# Changing a minibinder against a TPM domain-containing protein

The target is a TPM domain-containing protein from *Mucilaginibacter rubeus*.

Target sequence: MALPDKDFESIIPTLEILNRPNMIDVKFKFNDQNRDFGLKTFVNYDKERMVFFIQLDNSGILVIEKLSGSSWKQISGGAFDDGFRDAIIEAISKIHLTKIWDDARPLEELPSHYLSF

Starting binder: NNENEILSDEERKAMAELIFRMMALVISLKMHIERKYNIKEAMDYLQKMYDELGEVYAVAAQGRNPFKRVIKELIALTRFLKAYKKFEERAKQ

Folding the sequences together gives this model.
């Protein structure tokens, strides 16, 4: 397969999706220490599912879903202390998600320009 | 360009965030396809890409420069999105 040297240009639409603003830096206290995490994005599947993607500074990624009845499920990420994960969930619960929700809709329909490649 | 190259703290954070955004998109896409079409081959491919990006994230978190791997994954993700968009358009017909 002979791809032109413009392969970098073909990734621009993907980079635009990846760079949409939908980020919050969240600060909280855990065991009397100031902590923070990045709530970098979330998606609402059919406006009925809320999945949160959390970037931790040095230890990786946590992906959790809010279920009905205020329960939560960890979908992906490392093993975390239950208390630490609960503190993150509590911090998320205090955020007004409506503004973030409007910015986090990139997967409902991919841009038509993907068809012109 | 060279995983032995040491990134500045600013470069490390920017690289890690880009990889994290890619991982979020990949797993979100897998979950979306599972719900809408439940295509095992596509979901397995995306799971593999997610796992590979996790390895790339670890490199960046250590301060090493995974730029070549990131570009490779961006190209692969773009090709997947292109193929998926074409598939979705046919499924609407």
């Amino acid at each position: 397969m002979a791809l032109p040297d413009k392969d970098f240009e073909s990734i621009i639409p993907t980079l635009e999706i990846l760079n949409r603003p939908n980020m919050i830096d969240v600060k909280f206290k855990f065991n009397d220490q100031n902590r923070d995490f990045g709530l970098k994005t979330f998606v609402n599947y059919d406006k009925e599912r809320m999945v949160f993607f959390i970037q931790l500074d040095n230890s990786g990624i946590l992906v959790i879903e809010k279920l009905s009845g205020s329960s939560w499920k960890q979908i992906s990420g490392g093993a975390f202390d239950d208390g630490f994960r609960d503190a993150i969930i509590e911090a998320i619960s205090k955020i007004h998600l409506t503004k973030i929700w409007d910015d986090a809709r990139p997967l409902e329909e991919l841009p038509s320009h993907y068809l012109s490649f | 360009n060279n995983e032995n190259e040491i990134l500045s703290d600013e470069e490390r954070k920017a690289m890690a965030e880009l990889i994290f955004r890619m991982m979020a998109l990949v797993i979100s896409l897998k979950m979306h396809i599972e719900r809408k079409y439940n295509i095992k081959e596509a979901m397995d491919y995306l799971q593999k890409m997610y796992d590979e990006l996790g390895e790339v994230y670890a490199v960046a978190a250590q301060g090493r420069n995974p730029f070549k791997r990131v570009i490779k994954e961006l190209i692969a993700l773009t090709r997947f999105l292109k193929a998926y968009k074409k598939f979705e358009e046919r499924a609407k017909q």

All structures and binding effects described here are computed, not measured.

## M22F/K82W/E89W

Under M22F/K82W/E89W, predicted affinity falls steeply. In the starting binder, Met22 touches target Leu18, Lys82 hydrogen-bonds to the backbone of target Phe117, and Glu89 rests against target Leu115. The mutant has no reliable binding pose. Its bulky rings may crowd the interface, but no single change can be blamed.

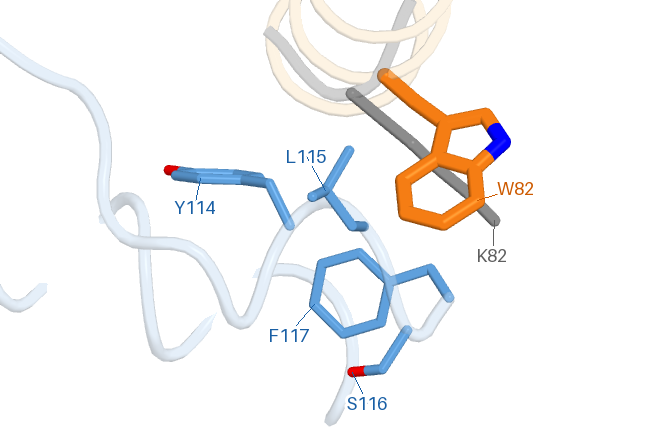
K82W overlaid on the earlier pose, with the old side chain gray, the new one orange, and target residues including Tyr114 and Phe117 blue. In every panel, a dashed line is a polar contact in that particular model; the description keeps to bonds found in a majority of the models.

## L77N

Against the target, the L77N mutant is predicted to perform far worse than the current lead, still the starting binder. Binder Leu77 lies against target Thr14, whereas with asparagine the binder cannot be placed with confidence. A polar amide is probably a poor substitute in this nonpolar contact.

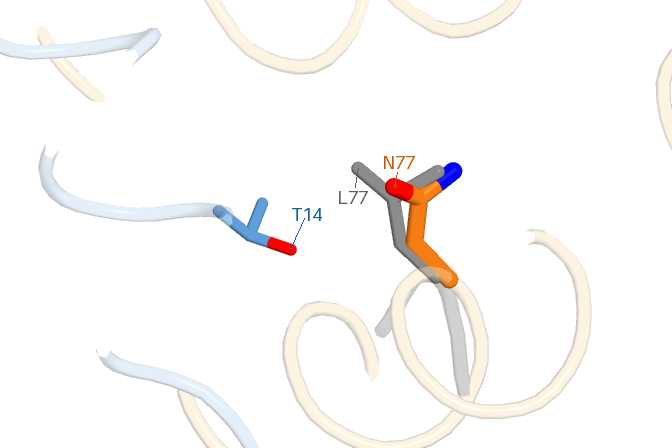
L77N beside target Thr14.

## E17A

Given E17A, binding is expected to be greatly diminished. Binder Glu17 only grazes target Met23 and Gln55, yet the alanine mutant yields no dependable complex. Such light contacts do not explain the loss.

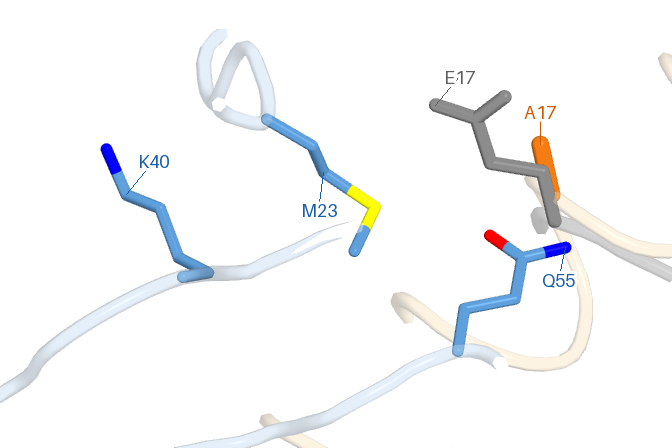
E17A near target Met23, Lys40 and Gln55.

## L74F

Introduced into the binder, L74F severely compromises computed affinity. Leu74, on the binder's third helix, nestles against target Ile11 and Leu15, and the mutant's placement is uncertain. Both side chains are hydrophobic, so the ring's size or shape is the likelier problem.

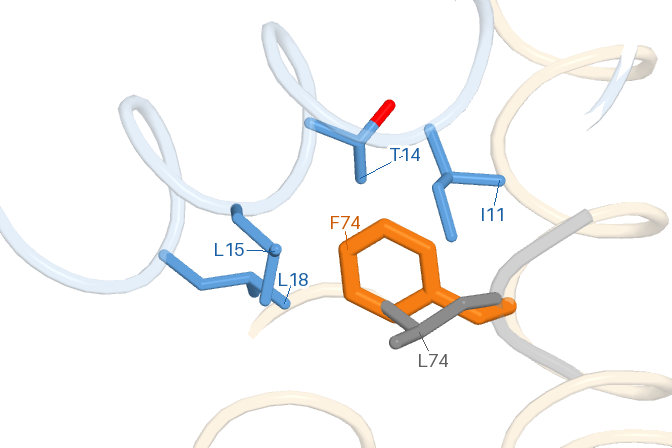
L74F with target Ile11, Thr14, Leu15 and Leu18.

## I19V/K68R

Once I19V/K68R is made, the binder is predicted to grip more tightly than the current lead, and both changes are carried forward. Neither position keeps a consistent contact with the target, before or after, so contacts cannot explain the gain. Valine trims a carbon and arginine keeps the positive charge, perhaps subtly adjusting the binder's own helices.

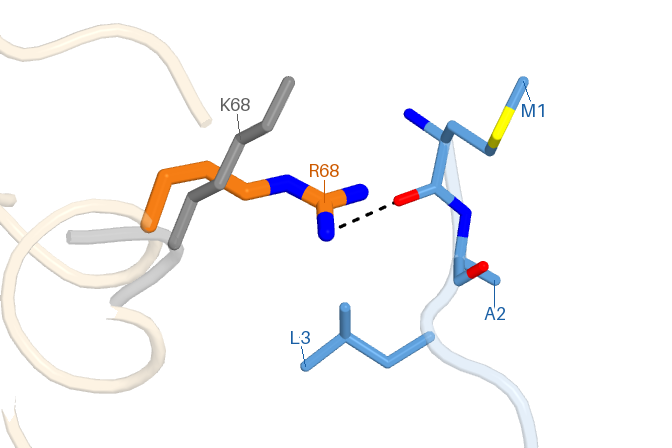
K68R with target Met1, Ala2 and Leu3.

## R21V/R35M

With R21V/R35M, the modelled grip is much worse. In the current lead, Arg21 hydrogen-bonds to the backbone of target Leu18 and Pro21, while binder Arg35 leans on target Asp46. No convincing pose emerges for the mutant. Valine's side chain cannot make those hydrogen bonds, a plausible cost, though R35M may contribute too.

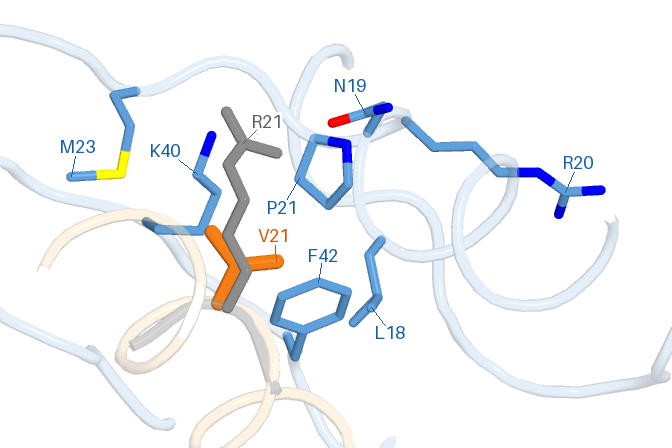
R21V overlaid on the earlier pose, near target Leu18, Pro21 and Lys40.

## I27L

Under I27L, predicted affinity rises, and the change joins the current lead. Binder residue 27 sits on the first helix and meets target Phe53 both before and after. Leucine branches farther from the backbone than isoleucine and generally favors helices more, so it may fit the ring better or steady the helix.

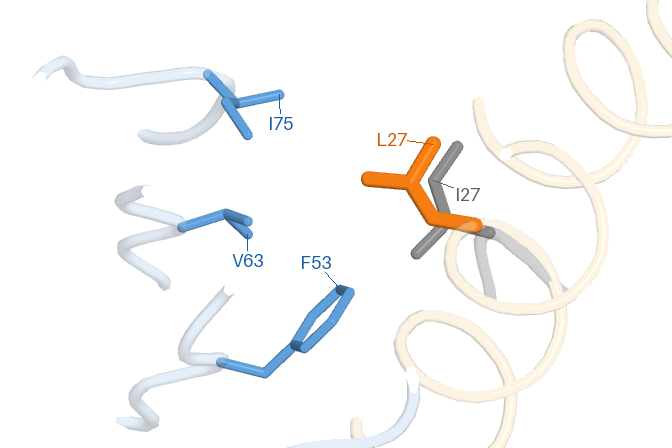
I27L with target Phe53, Val63 and Ile75.

## K82W

The K82W mutant is predicted to perform on par with the current lead, which keeps its lysine. Both side chains touch target Tyr114 and Phe117, and tryptophan adds a hydrogen bond to the Tyr114 backbone. Binder Lys85 and Lys92 gain salt bridges to target Glu109, but binder Glu89 also approaches that like charge, possibly offsetting them. Evidently K82W alone is unlikely to explain the result of M22F/K82W/E89W.

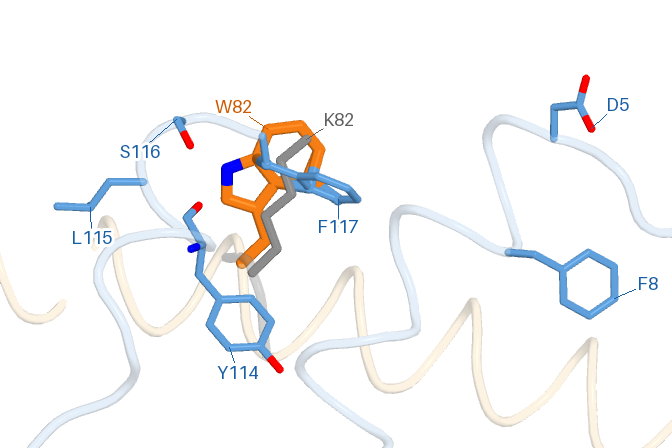
K82W near target Phe8, Tyr114 and Phe117.

## K13I/L27S

Given K13I/L27S, much weaker binding is expected. Binder Lys13 has no lasting target contact, whereas binder Leu27 presses against target Phe53. The mutant lacks a trustworthy pose. Small, polar serine probably leaves that ring poorly covered, although an effect of K13I cannot be excluded.

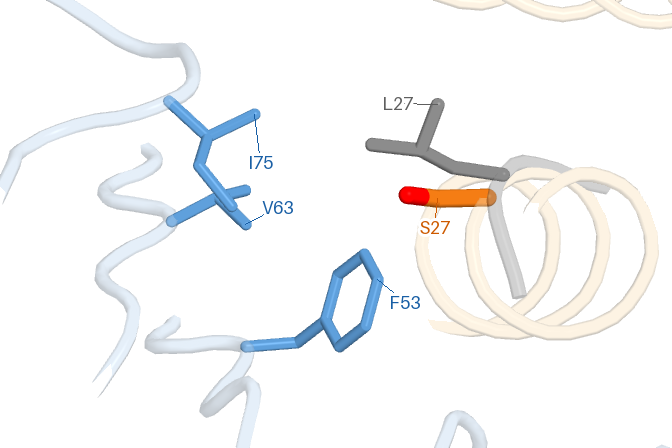
L27S overlaid on the earlier pose, with target Phe53, Val63 and Ile75.

## D9E/E17Q/R35E

Introduced together, D9E/E17Q/R35E improves computed affinity, and this mutant becomes the current lead. Binder residue 9 has no regular partner in either form, and binder Gln17 touches target Met23 as the glutamate does.

The clearest difference is at binder position 35. Arginine rests against target Asp46, while glutamate hydrogen-bonds to target Asn44 and forms a salt bridge with target Arg49. Binder His32 also gains contact with target Phe42 and Glu108. The new charge pair is an attractive explanation, but R35E is not tested alone.

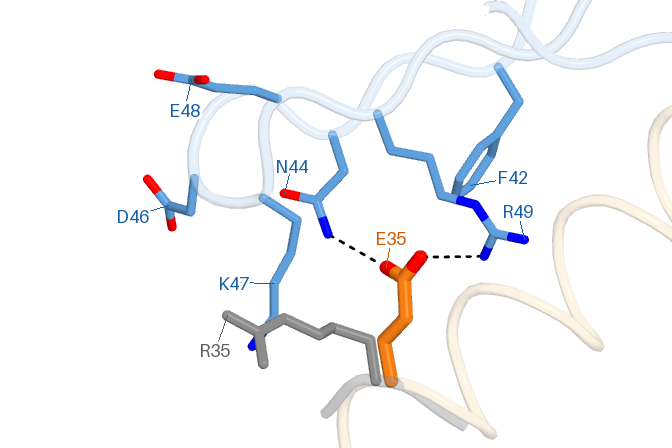
R35E among target Asn44, Asp46, Lys47 and Arg49.

## A24R/H32F/E89R

With A24R/H32F/E89R, the binder is predicted to hold the target far less well. In the current lead, Ala24 sits against target Lys40 and Phe53, His32 against target Phe42, Leu107 and Glu108, and Glu89 against target Leu115. The mutant's binding geometry is unresolved. Arginine at 24 could crowd the site and repel target Lys40, though any of the changes may be responsible.

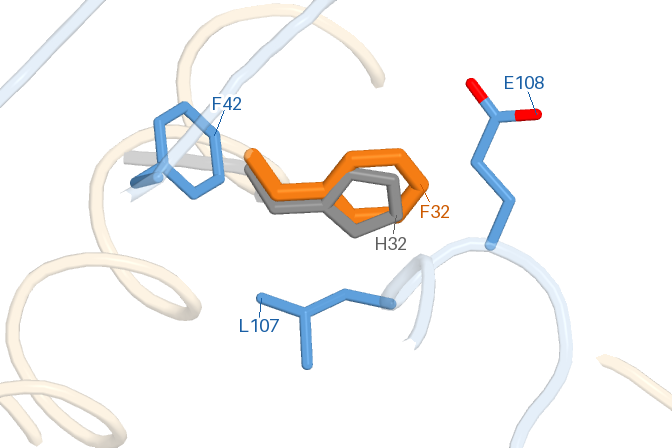
H32F overlaid on the earlier pose, with target Phe42, Leu107 and Glu108.

## R12T/R21F

Under R12T/R21F, modelled affinity drops sharply. Binder Arg12 forms a salt bridge with target Asp57 and a hydrogen bond with Asn58, while binder Arg21 bonds to the backbone of target Leu18 and Arg20. The mutant cannot be positioned reliably. Threonine lacks arginine's reach and charge, and a phenyl ring cannot replace its hydrogen bonds, so both changes may hurt.

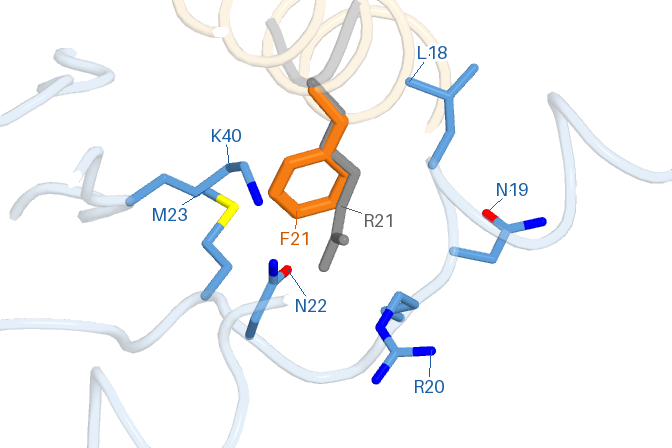
R21F overlaid on the earlier pose, near target Leu18, Arg20 and Met23.

## F20Y/K85Y/E89F

The F20Y/K85Y/E89F mutant is predicted to fare far worse than the current lead. Binder Phe20 is surrounded by target Met23, Lys40, Phe53, Ile54, Gln55 and Ile61. Binder Lys85 hydrogen-bonds to the backbone of target Leu110 and, like binder Glu89, touches target Leu115. With no credible mutant pose, the cause is open, but an enclosed hydroxyl at 20 or the loss of the lysine's bond could be costly.

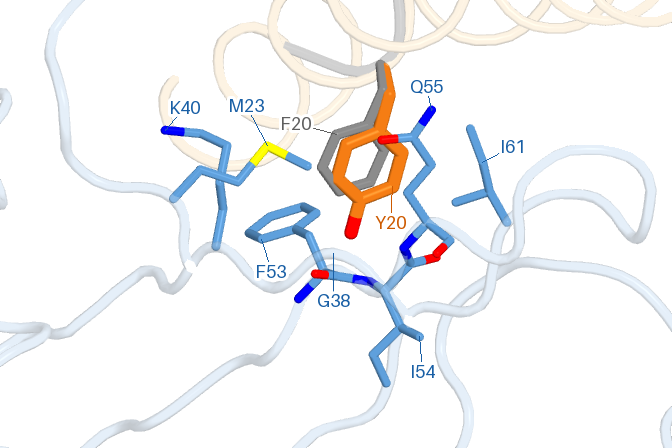
F20Y overlaid on the earlier pose, among target Lys40, Phe53, Gln55 and Ile61.

## R12Y/T78Q

Given R12Y/T78Q, expected binding is greatly reduced. Binder Tyr12 gives up arginine's links to target Asp57 and Asn58 and finds no stable replacement. Binder Thr78 touches target Ile11 and hydrogen-bonds to Thr14, whereas the longer glutamine bonds to the backbone of target Ser10.

Elsewhere, binder Glu35 gains contact with target Lys47, but binder Arg21, Leu25 and Met31 lose target Met23, Ile17 and Arg49, respectively. The new contacts apparently cannot repay these scattered losses.

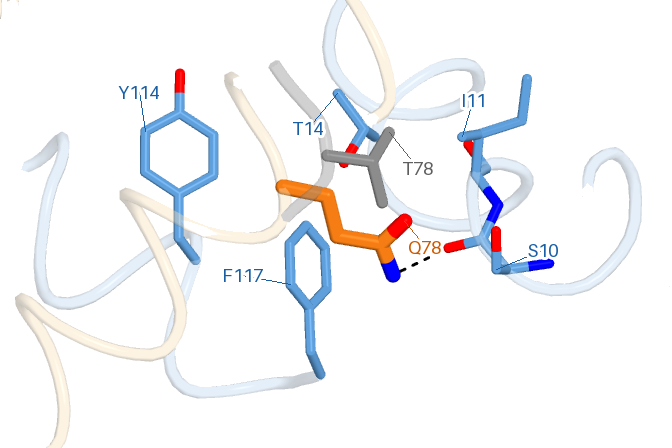
T78Q near target Ser10, Ile11 and Thr14.

## Y50L/L81I

Once Y50L/L81I is made, the predicted grip is far looser than the current lead's. On the binder's second helix, Leu50 still touches target Ser76 but lacks tyrosine's hydrogen bond to it. On the third, Ile81 loses leucine's contacts with target Leu110 and Tyr114. The binder also sits differently, so these losses could be either cause or consequence of the shift.

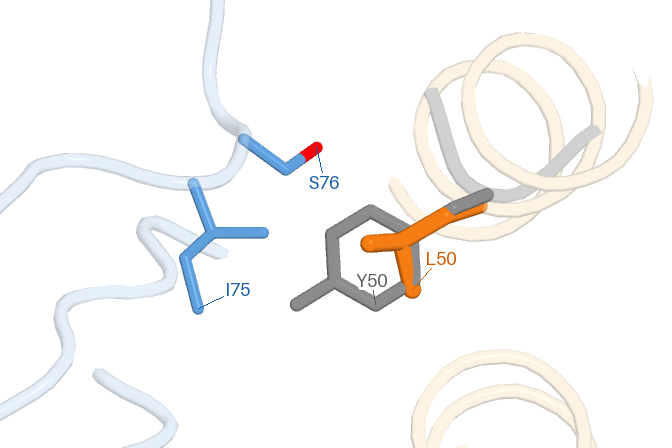
Y50L near target Ile75 and Ser76, with the old binder overlaid on the new pose.

## L27F/Y57L

With L27F/Y57L, the computed grip weakens. Binder Phe27 keeps target Phe53 and trades Val63 for Ile75. Binder Leu57 touches target Ser59 and Ile61 but cannot make tyrosine's hydrogen bonds to target Gln55 and the Asp57 backbone. Binder Arg12 loses its salt bridge to target Asp57 and binder His32 loses target Glu108, while binder Leu29 gains target Leu107. The missing polar links may outweigh the new packing, though the two changes cannot be separated.

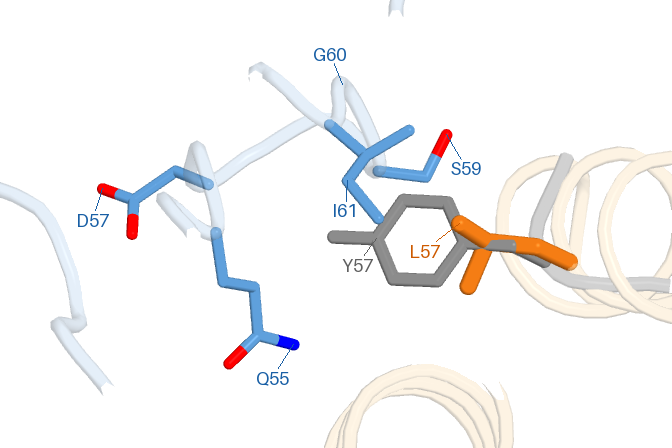
Y57L with target Gln55, Asp57, Ser59 and Ile61.

## D9E/E17Q/I19V/I27L/R35E/K68R

The best design overall carries these six changes and is predicted to bind far better than the starting binder, with a confidently modelled interface.

Final binder: NNENEILSEEERKAMAQLVFRMMALVLSLKMHIEEKYNIKEAMDYLQKMYDELGEVYAVAAQGRNPFRRVIKELIALTRFLKAYKKFEERAKQ

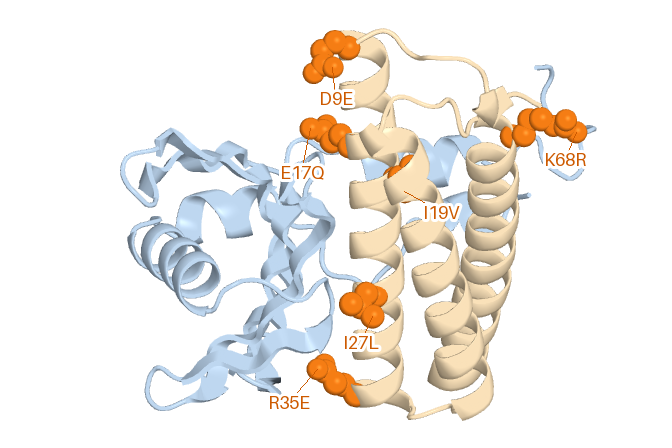
The final complex, with the target pale blue, the binder pale orange, and side chains that differ from the start as orange spheres.

## What this target wants from a binder

The predictions favor a hydrophobic first helix, with binder Phe20, Ala24, Leu27 and Met31 gathered around target Phe53. Leucine over isoleucine at 27 is the only gain traced to a single change.

Around that core, they favor side chains that reach polar partners: binder Arg12 for target Asp57, binder Arg21 for the target backbone near Leu18, and binder Glu35 for target Asn44 and Arg49. Binder Tyr50 and Tyr57 supply hydroxyls to target Ser76 and Gln55. These preferences are inferred from combined changes.

On the binder's third helix, the predictions favor leucines at 74 and 77. The best design also retains Thr78 against target Thr14, and Leu81, Lys85 and Glu89 along the target's C-terminal stretch. Binder position 82 accepts tryptophan without predicted benefit.

They disfavor E17A, L74F and L77N individually, along with the tested combinations that remove binder Arg12 or Arg21, put serine at 27, swap either interface tyrosine for leucine, or enlarge residues 20, 24 or 89. Conservative changes such as I19V/K68R remain worth testing, since predicted binding can improve even at positions that make no lasting contact with the target.